# A helical minibinder against a bacterial nucleotidyl transferase domain

The binder covered a surface made of one helix, a short strand and neighbouring loops, where exposed aromatic and aliphatic side chains lay among acidic ones. This surface belonged to a bacterial polymerase nucleotidyl transferase domain-containing protein.

Target sequence: MFMPDTLTILRELKQLLQTHFHDDIQDVVLFGSQAAGSARKDSDYDVLIILNKDNYDWKYREHICHLIYELEIEYDILIDMHIISTYELAHTLRGAQPIFINAIRQGIYA

Starting binder: SPLRRRLRRALRNGDKETARELRHEEFAERGLEGVAEAREEGDDASVADIISYATSFFLSEGNLPGLERFLRRLAQ

This is the structural model for those sequences.
Amino acid sequence: MFMPDTLTILRELKQLLQTHFHDDIQDVVLFGSQAAGSARKDSDYDVLIILNKDNYDWKYREHICHLIYELEIEYDILIDMHIISTYELAHTLRGAQPIFINAIRQGIYA
Amino acid sequence: SPLRRRLRRALRNGDKETARELRHEEFAERGLEGVAEAREEGDDASVADIISYATSFFLSEGNLPGLERFLRRLAQ
């Protein structure tokens, strides 16, 4: 069975998303136990997707989920997806939540 | 989430069919949440968009039982 390393999967995810959404996809960041090297072998991949846009709706989010779903099936992994926009990071209380701040500061960038 | 935990177990066991069904149920949950939020905001266009998207998804996946459950839960 073919199983690339984590950074390769993360870079493939970013490339897949950028193929469909272009410059809307600013960063794809791995965080949590997989990024810290403390993961058990069946741990989820905590992934933050940073969008370079002001707003996005439910359907936009689901298109991203669908592409991630394809990668999950291909590599037999689980990706716990989190989405935040640069607008949300700069201007909203959601952007100040520790989960996003910590992922941005300590995560592994694709 | 109870679905996420069951999904993880199905994948660990190599049960790809169960994993596929659980992913479809996670999608359904997100759809129901989206519709509920749109309804609270009086956003009928978003309600219609979400239902149309979800219907197309289940049809394209050939998951008619999943579509039926989704629609039944929308109607209560």

All structures, and every gain, loss or preservation of binding, were computed rather than measured.

At the start, the binder's first helix lay against target Leu78 and the loop aspartates Asp42 and Asp44. Its second helix ran along the target helix, and its third met that helix around target Trp58. Each mutant was made from, and compared with, the best design so far, called the baseline.

## Around target Trp58 and Glu62

The first mutant changed binder phenylalanine 27 to valine and arginine 30 to methionine, and computed binding went down sharply. Phe27 had rested against target Trp58 and Glu62, whereas valine only grazed the glutamate. Methionine still touched target Glu62 but lacked the arginine's salt bridge to it, and a backbone hydrogen bond to target Trp58 disappeared. Lost packing and lost charge pairing could both have contributed.

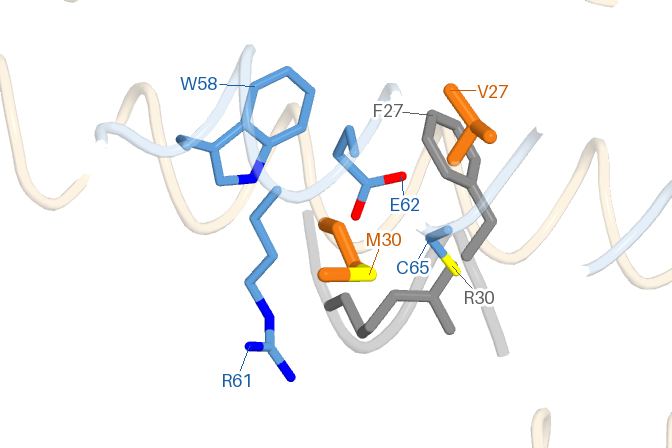
Phenylalanine 27 to valine and arginine 30 to methionine, with old side chains gray, new ones orange, and target Trp58, Arg61, Glu62 and Cys65 blue. In every panel, a dashed line is a polar contact in that particular model; a bond that most other predictions lack is treated as absent in the text.

Swapping binder isoleucine 50 to valine left predicted affinity about the same. Both side chains reached from the third helix to target Trp58, so the extra methyl group appeared dispensable.

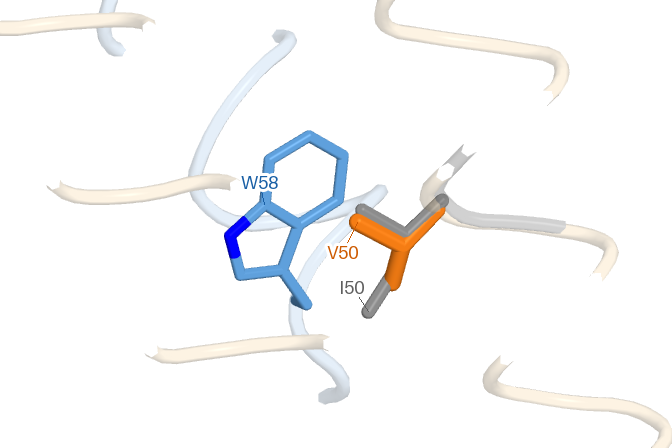
Isoleucine 50 to valine beside target Trp58.

When isoleucine 50 to valine was combined with binder phenylalanine 57 to tyrosine, predicted affinity decreased. Valine still met target Trp58, and tyrosine lay against target His66, which phenylalanine had only brushed. Since the valine alone was neutral, suspicion fell on the tyrosine, although its closer contact did not explain the loss.

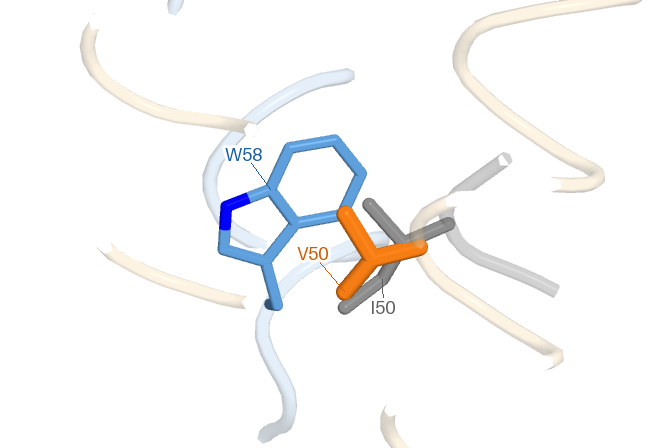
The isoleucine 50 to valine swap of this pair, with target Trp58.

## The acidic loops, the strand and the adjoining helix

Changing binder arginine 8 to glutamine and arginine 30 to glutamate sent computed binding far down. Arg8 had paired with target Asp44 and leaned on target Leu78; glutamine instead hydrogen-bonded to that aspartate and the backbone of target Asp42. Glu30 gained a salt bridge to target Arg61 but put a negative charge beside target Glu62, formerly the arginine's partner. Removing two positive charges probably suited this acidic surface poorly.

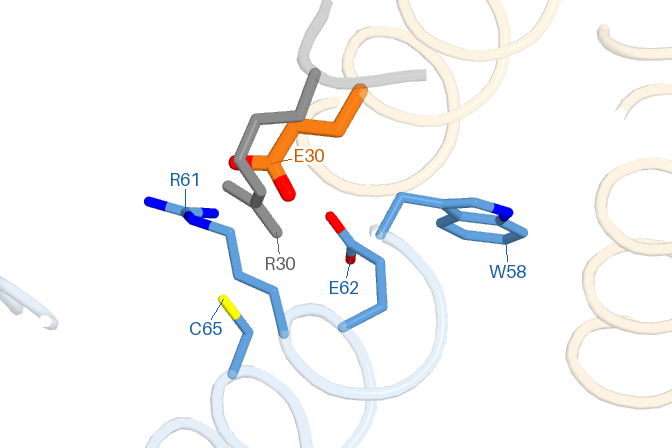
Arginine 30 to glutamate among target Trp58, Arg61, Glu62 and Cys65.

With binder arginine 4 to lysine and arginine 23 to serine, predicted affinity decreased. Lys4 engaged the target more than Arg4 had, reaching Glu72, Leu78 and the backbone of Ile79. Serine kept contact with target Tyr69 but gave up target Glu72 and the backbone of target Ile77. Binder Leu7 and Leu11 also left target Leu78, and binder Arg8 lost its salt bridge, so the losses apparently outweighed the lysine's gains.

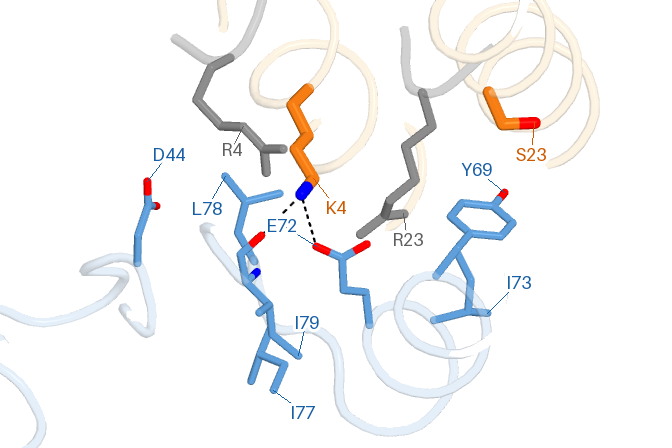
Arginine 4 to lysine and arginine 23 to serine, near target Asp44, Tyr69, Glu72 and Leu78.

## The Trp58 end of the target helix

The next mutant took binder glycine 31 to alanine and glycine 34 to lysine, and computed binding went up. Both glycines had only skimmed target Trp58. Lys34 now lay against it, while Ala31 made no lasting target contact. A lysine's methylenes can cover an indole ring, and replacing glycines generally steadies a helix, so either swap may have helped. Elsewhere, binder Arg4 gained a salt bridge to target Asp80, while binder Arg30 lost its backbone hydrogen bond to target Trp58. This mutant became the baseline.

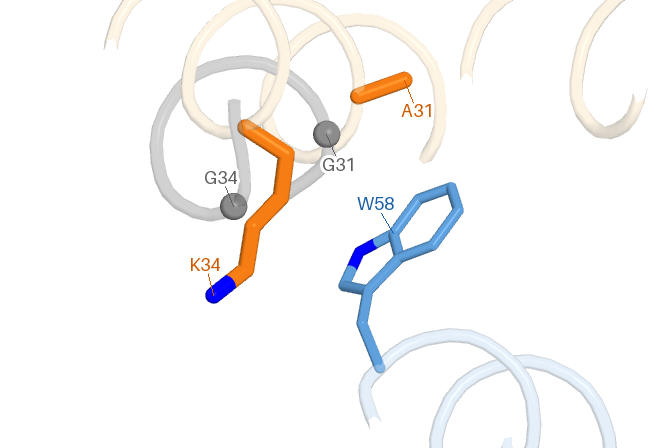
Glycine 31 to alanine and glycine 34 to lysine, with target Trp58.

On this background, binder isoleucine 50 to valine again left predicted affinity essentially unchanged. The smaller side chain still reached target Trp58.

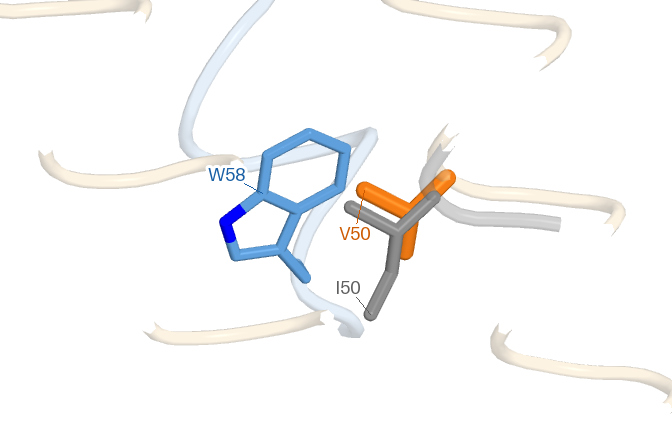
Isoleucine 50 to valine next to target Trp58.

## Along the target helix to Asp76

Binder arginine 20 to isoleucine, together with arginine 30 to tyrosine, decreased predicted affinity greatly. In the baseline, Arg20 paired with target Glu70 and lay against target Ile73; isoleucine merely grazed target Tyr69. Tyr30 spread over target Trp58, Arg61 and Glu62, but without the arginine's salt bridge to Glu62 or hydrogen bond to target Tyr69. The added aromatic contact seemed a poor exchange for two ion pairs.

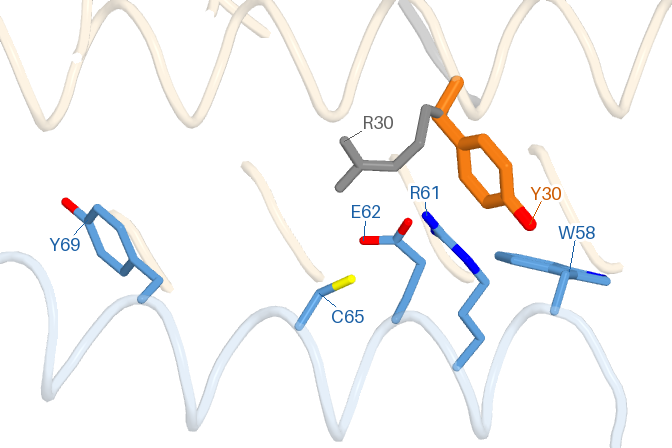
Arginine 30 to tyrosine, with target Trp58, Arg61, Glu62 and Tyr69.

After the binder swaps phenylalanine 27 to serine and arginine 30 to lysine, computed binding went down. Serine hydrogen-bonded to target His66 and Tyr69, replacing the ring's packing against target Glu62 and His66. Lysine preserved the salt bridge to target Glu62 but not the bond to Tyr69. With charge conserved, the cost may have come from lost bulk at 27, the lost guanidinium at 30, or both.

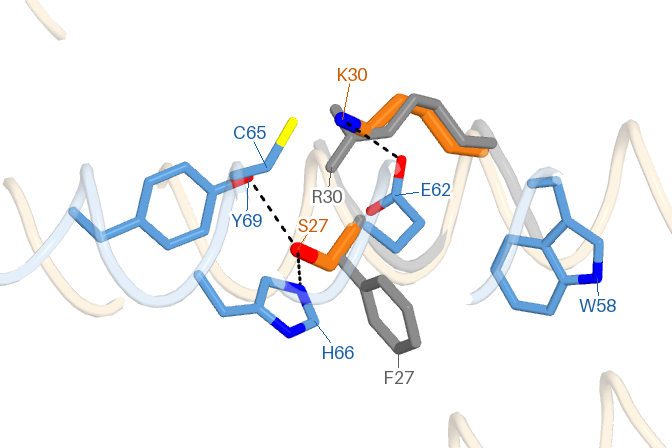
Phenylalanine 27 to serine and arginine 30 to lysine, near target Glu62, His66 and Tyr69.

The single swap of binder lysine 16 to glutamate brought a large decrease in predicted affinity. Lys16 had formed a salt bridge with target Asp76 and a hydrogen bond to the backbone of target Ile73. Glutamate still touched that isoleucine but made neither polar interaction, and binder Arg4 lost target Asp80. The C-terminal end of a helix exposes carbonyl oxygens, and with an aspartate alongside, this spot probably favored a cation and repelled a carboxylate.

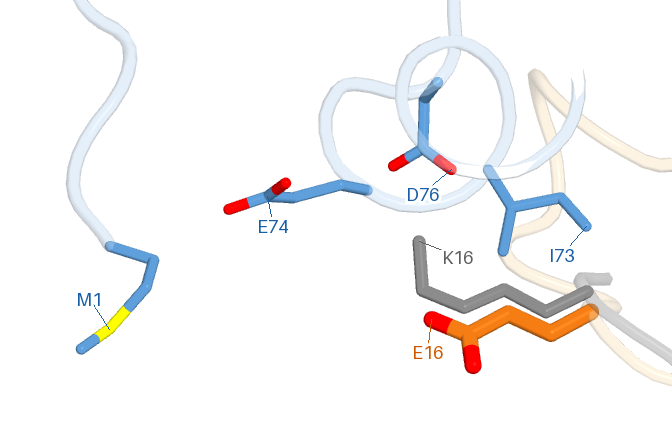
Lysine 16 to glutamate, with target Met1, Ile73, Glu74 and Asp76.

## The margins of the interface

Taking binder isoleucine 50 to threonine made no real difference to computed binding. Threonine, also branched at its beta carbon, kept the contact with target Trp58, and its hydroxyl appeared to be tolerated.

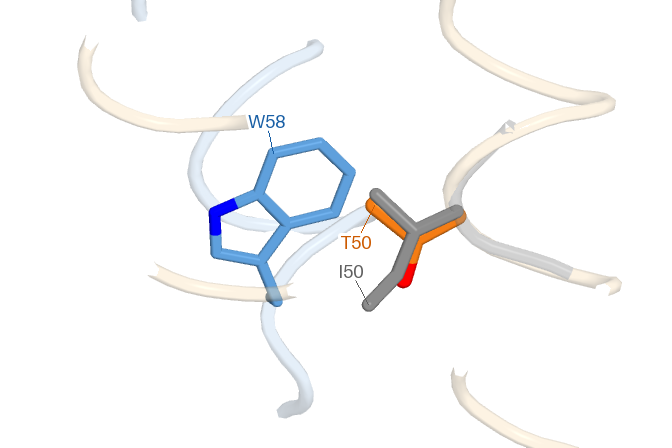
Isoleucine 50 to threonine beside target Trp58.

For binder leucine 11 to arginine with arginine 23 to tyrosine, predicted affinity decreased. Arg11 kept the leucine's contacts with target Asp76 and Leu78 and added others, including a salt bridge to target Glu72. Tyr23 stayed on target Tyr69 but could not form the ion pair Arg23 had made with that glutamate. Binder Arg4, Arg20 and Phe27 lost target Asp80, Ile73 and His66 respectively, suggesting that the new side chains disturbed the wider fit.

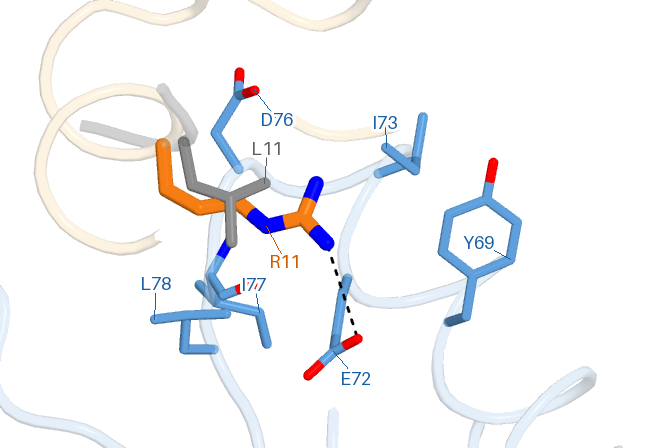
Leucine 11 to arginine among target Glu72, Ile73, Asp76, Ile77 and Leu78.

Changing binder glutamate 61 to asparagine left computed binding level. The glutamate had sat near target Glu70, and asparagine made no persistent target contact. Any repulsion between the two acids was presumably small.

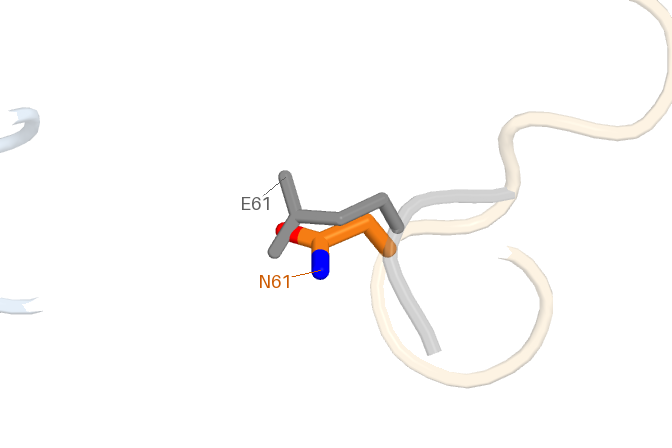
Glutamate 61 to asparagine, with no target residue near enough to draw.

## The middle of the target helix and the nearby strand

Binder phenylalanine 27 to lysine, paired with arginine 30 to lysine, brought computed binding down. Lys27 took over the salt bridge to target Glu62 but lost the ring's packing, while Lys30 no longer held the target. Binder Lys16 and Arg20 also came away from target Ile73. Moving the ion pair apparently did not cover these losses, even with added contacts from binder Arg23.

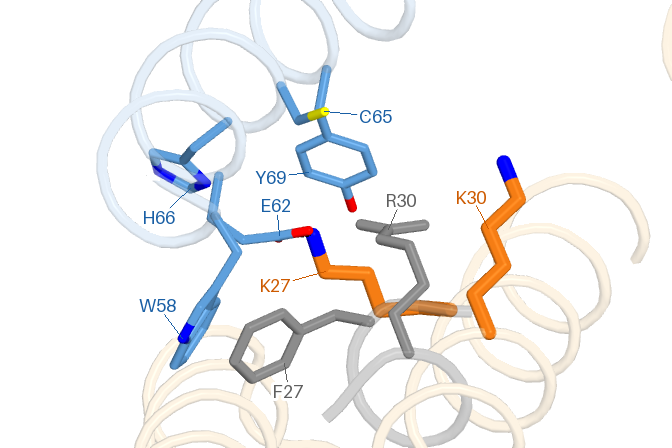
Phenylalanine 27 to lysine and arginine 30 to lysine, near target Trp58, Glu62, His66 and Tyr69.

With binder arginine 23 to methionine, predicted affinity increased. Arginine had touched target Tyr69 and paired with target Glu72. Methionine gave up that salt bridge but nestled against target Tyr69, Glu72 and Ile73, and its backbone hydrogen-bonded to the tyrosine. A flexible nonpolar chain probably suited the patch between the aromatic ring and the isoleucine. The bridge from binder Arg4 to target Asp80 was lost here too, so it seemed inessential. The swap was carried into the baseline.

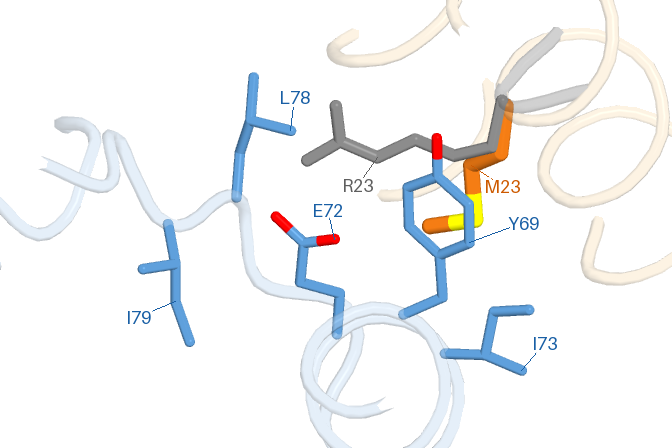
Arginine 23 to methionine, with target Tyr69, Glu72 and Ile73.

Swapping binder arginine 4 to tyrosine made computed binding go down. Tyrosine retained the contact with target Leu78 and added a hydrogen bond to target Asp44, so the local contacts offered no explanation. Farther away, binder Met23 lost its backbone hydrogen bond and binder Phe27 and Tyr53 left target His66, possibly because the binder had shifted.

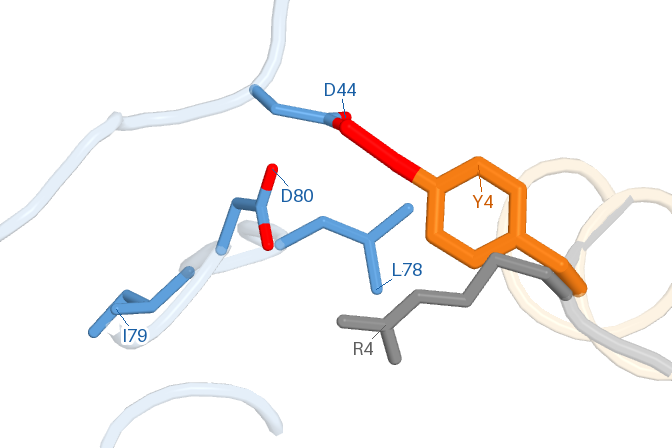
Arginine 4 to tyrosine, with target Asp44, Leu78, Ile79 and Asp80.

With binder phenylalanine 27 to isoleucine, predicted affinity held about steady. The ring had touched target Trp58, Glu62 and His66, whereas isoleucine settled against target His66 and Tyr69. That tyrosine gained a hydrogen bond from binder Glu26 and lost the one with binder Met23. An aromatic ring therefore seemed unnecessary, although the baseline kept its phenylalanine.

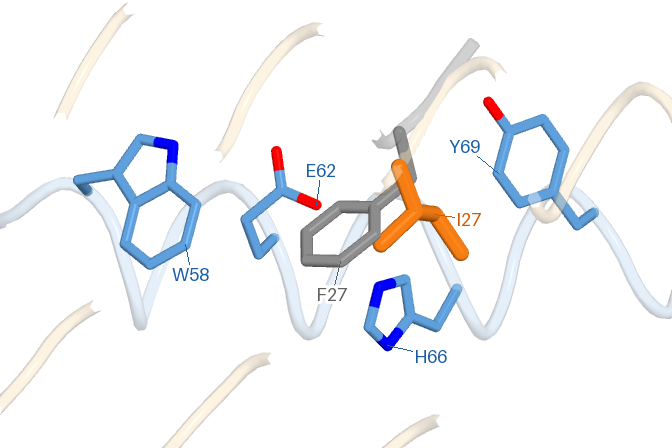
Phenylalanine 27 to isoleucine, with target Trp58, Glu62, His66 and Tyr69.

## The whole interface

The best design carried glycine 31 to alanine, glycine 34 to lysine and arginine 23 to methionine. Its predicted affinity was far above that of the starting binder.

Final binder: SPLRRRLRRALRNGDKETARELMHEEFAERALEKVAEAREEGDDASVADIISYATSFFLSEGNLPGLERFLRRLAQ

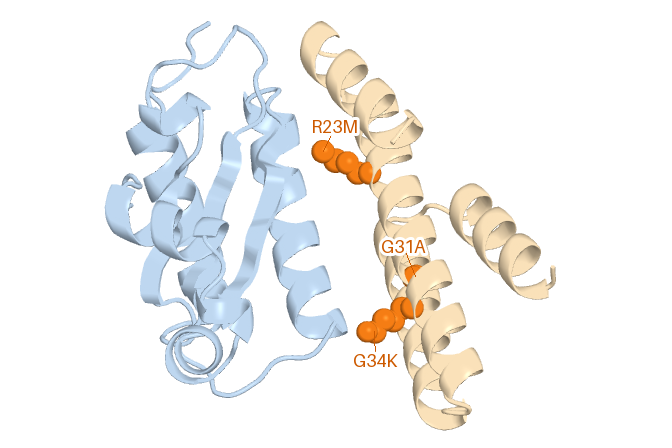
The final complex, with the target pale blue, the binder pale orange and the side chains that differ from the start as orange spheres.

The predictions favored a binder that covered the target helix with nonpolar side chains and met the surrounding acids with positive charges. The clearest case for charge was binder Lys16, facing target Asp76. Binder Arg8, Arg12 and Arg30 paired with target Asp44, Asp42 and Glu62 respectively. Every mutant that replaced Arg30 lowered computed binding, but each carried a second swap; Arg8 was likewise never changed alone, and Arg12 was untested.

For packing, the predictions favored methionine over arginine at binder position 23, accepted phenylalanine or isoleucine at 27, and preferred Ala31 with Lys34 to two glycines near target Trp58. Binder Leu7 and Leu11 covered target Leu78, while binder Tyr53 and Phe57 lay along the target helix. Binder position 50 tolerated isoleucine, valine or threonine, and position 61 glutamate or asparagine.

The predictions argued against an acid at binder position 16, tyrosine at 4 and probably at 57, and paired swaps that removed several of the arginines facing target acids. Extra contacts at one residue were a poor guide to computed binding, particularly when contacts elsewhere were lost.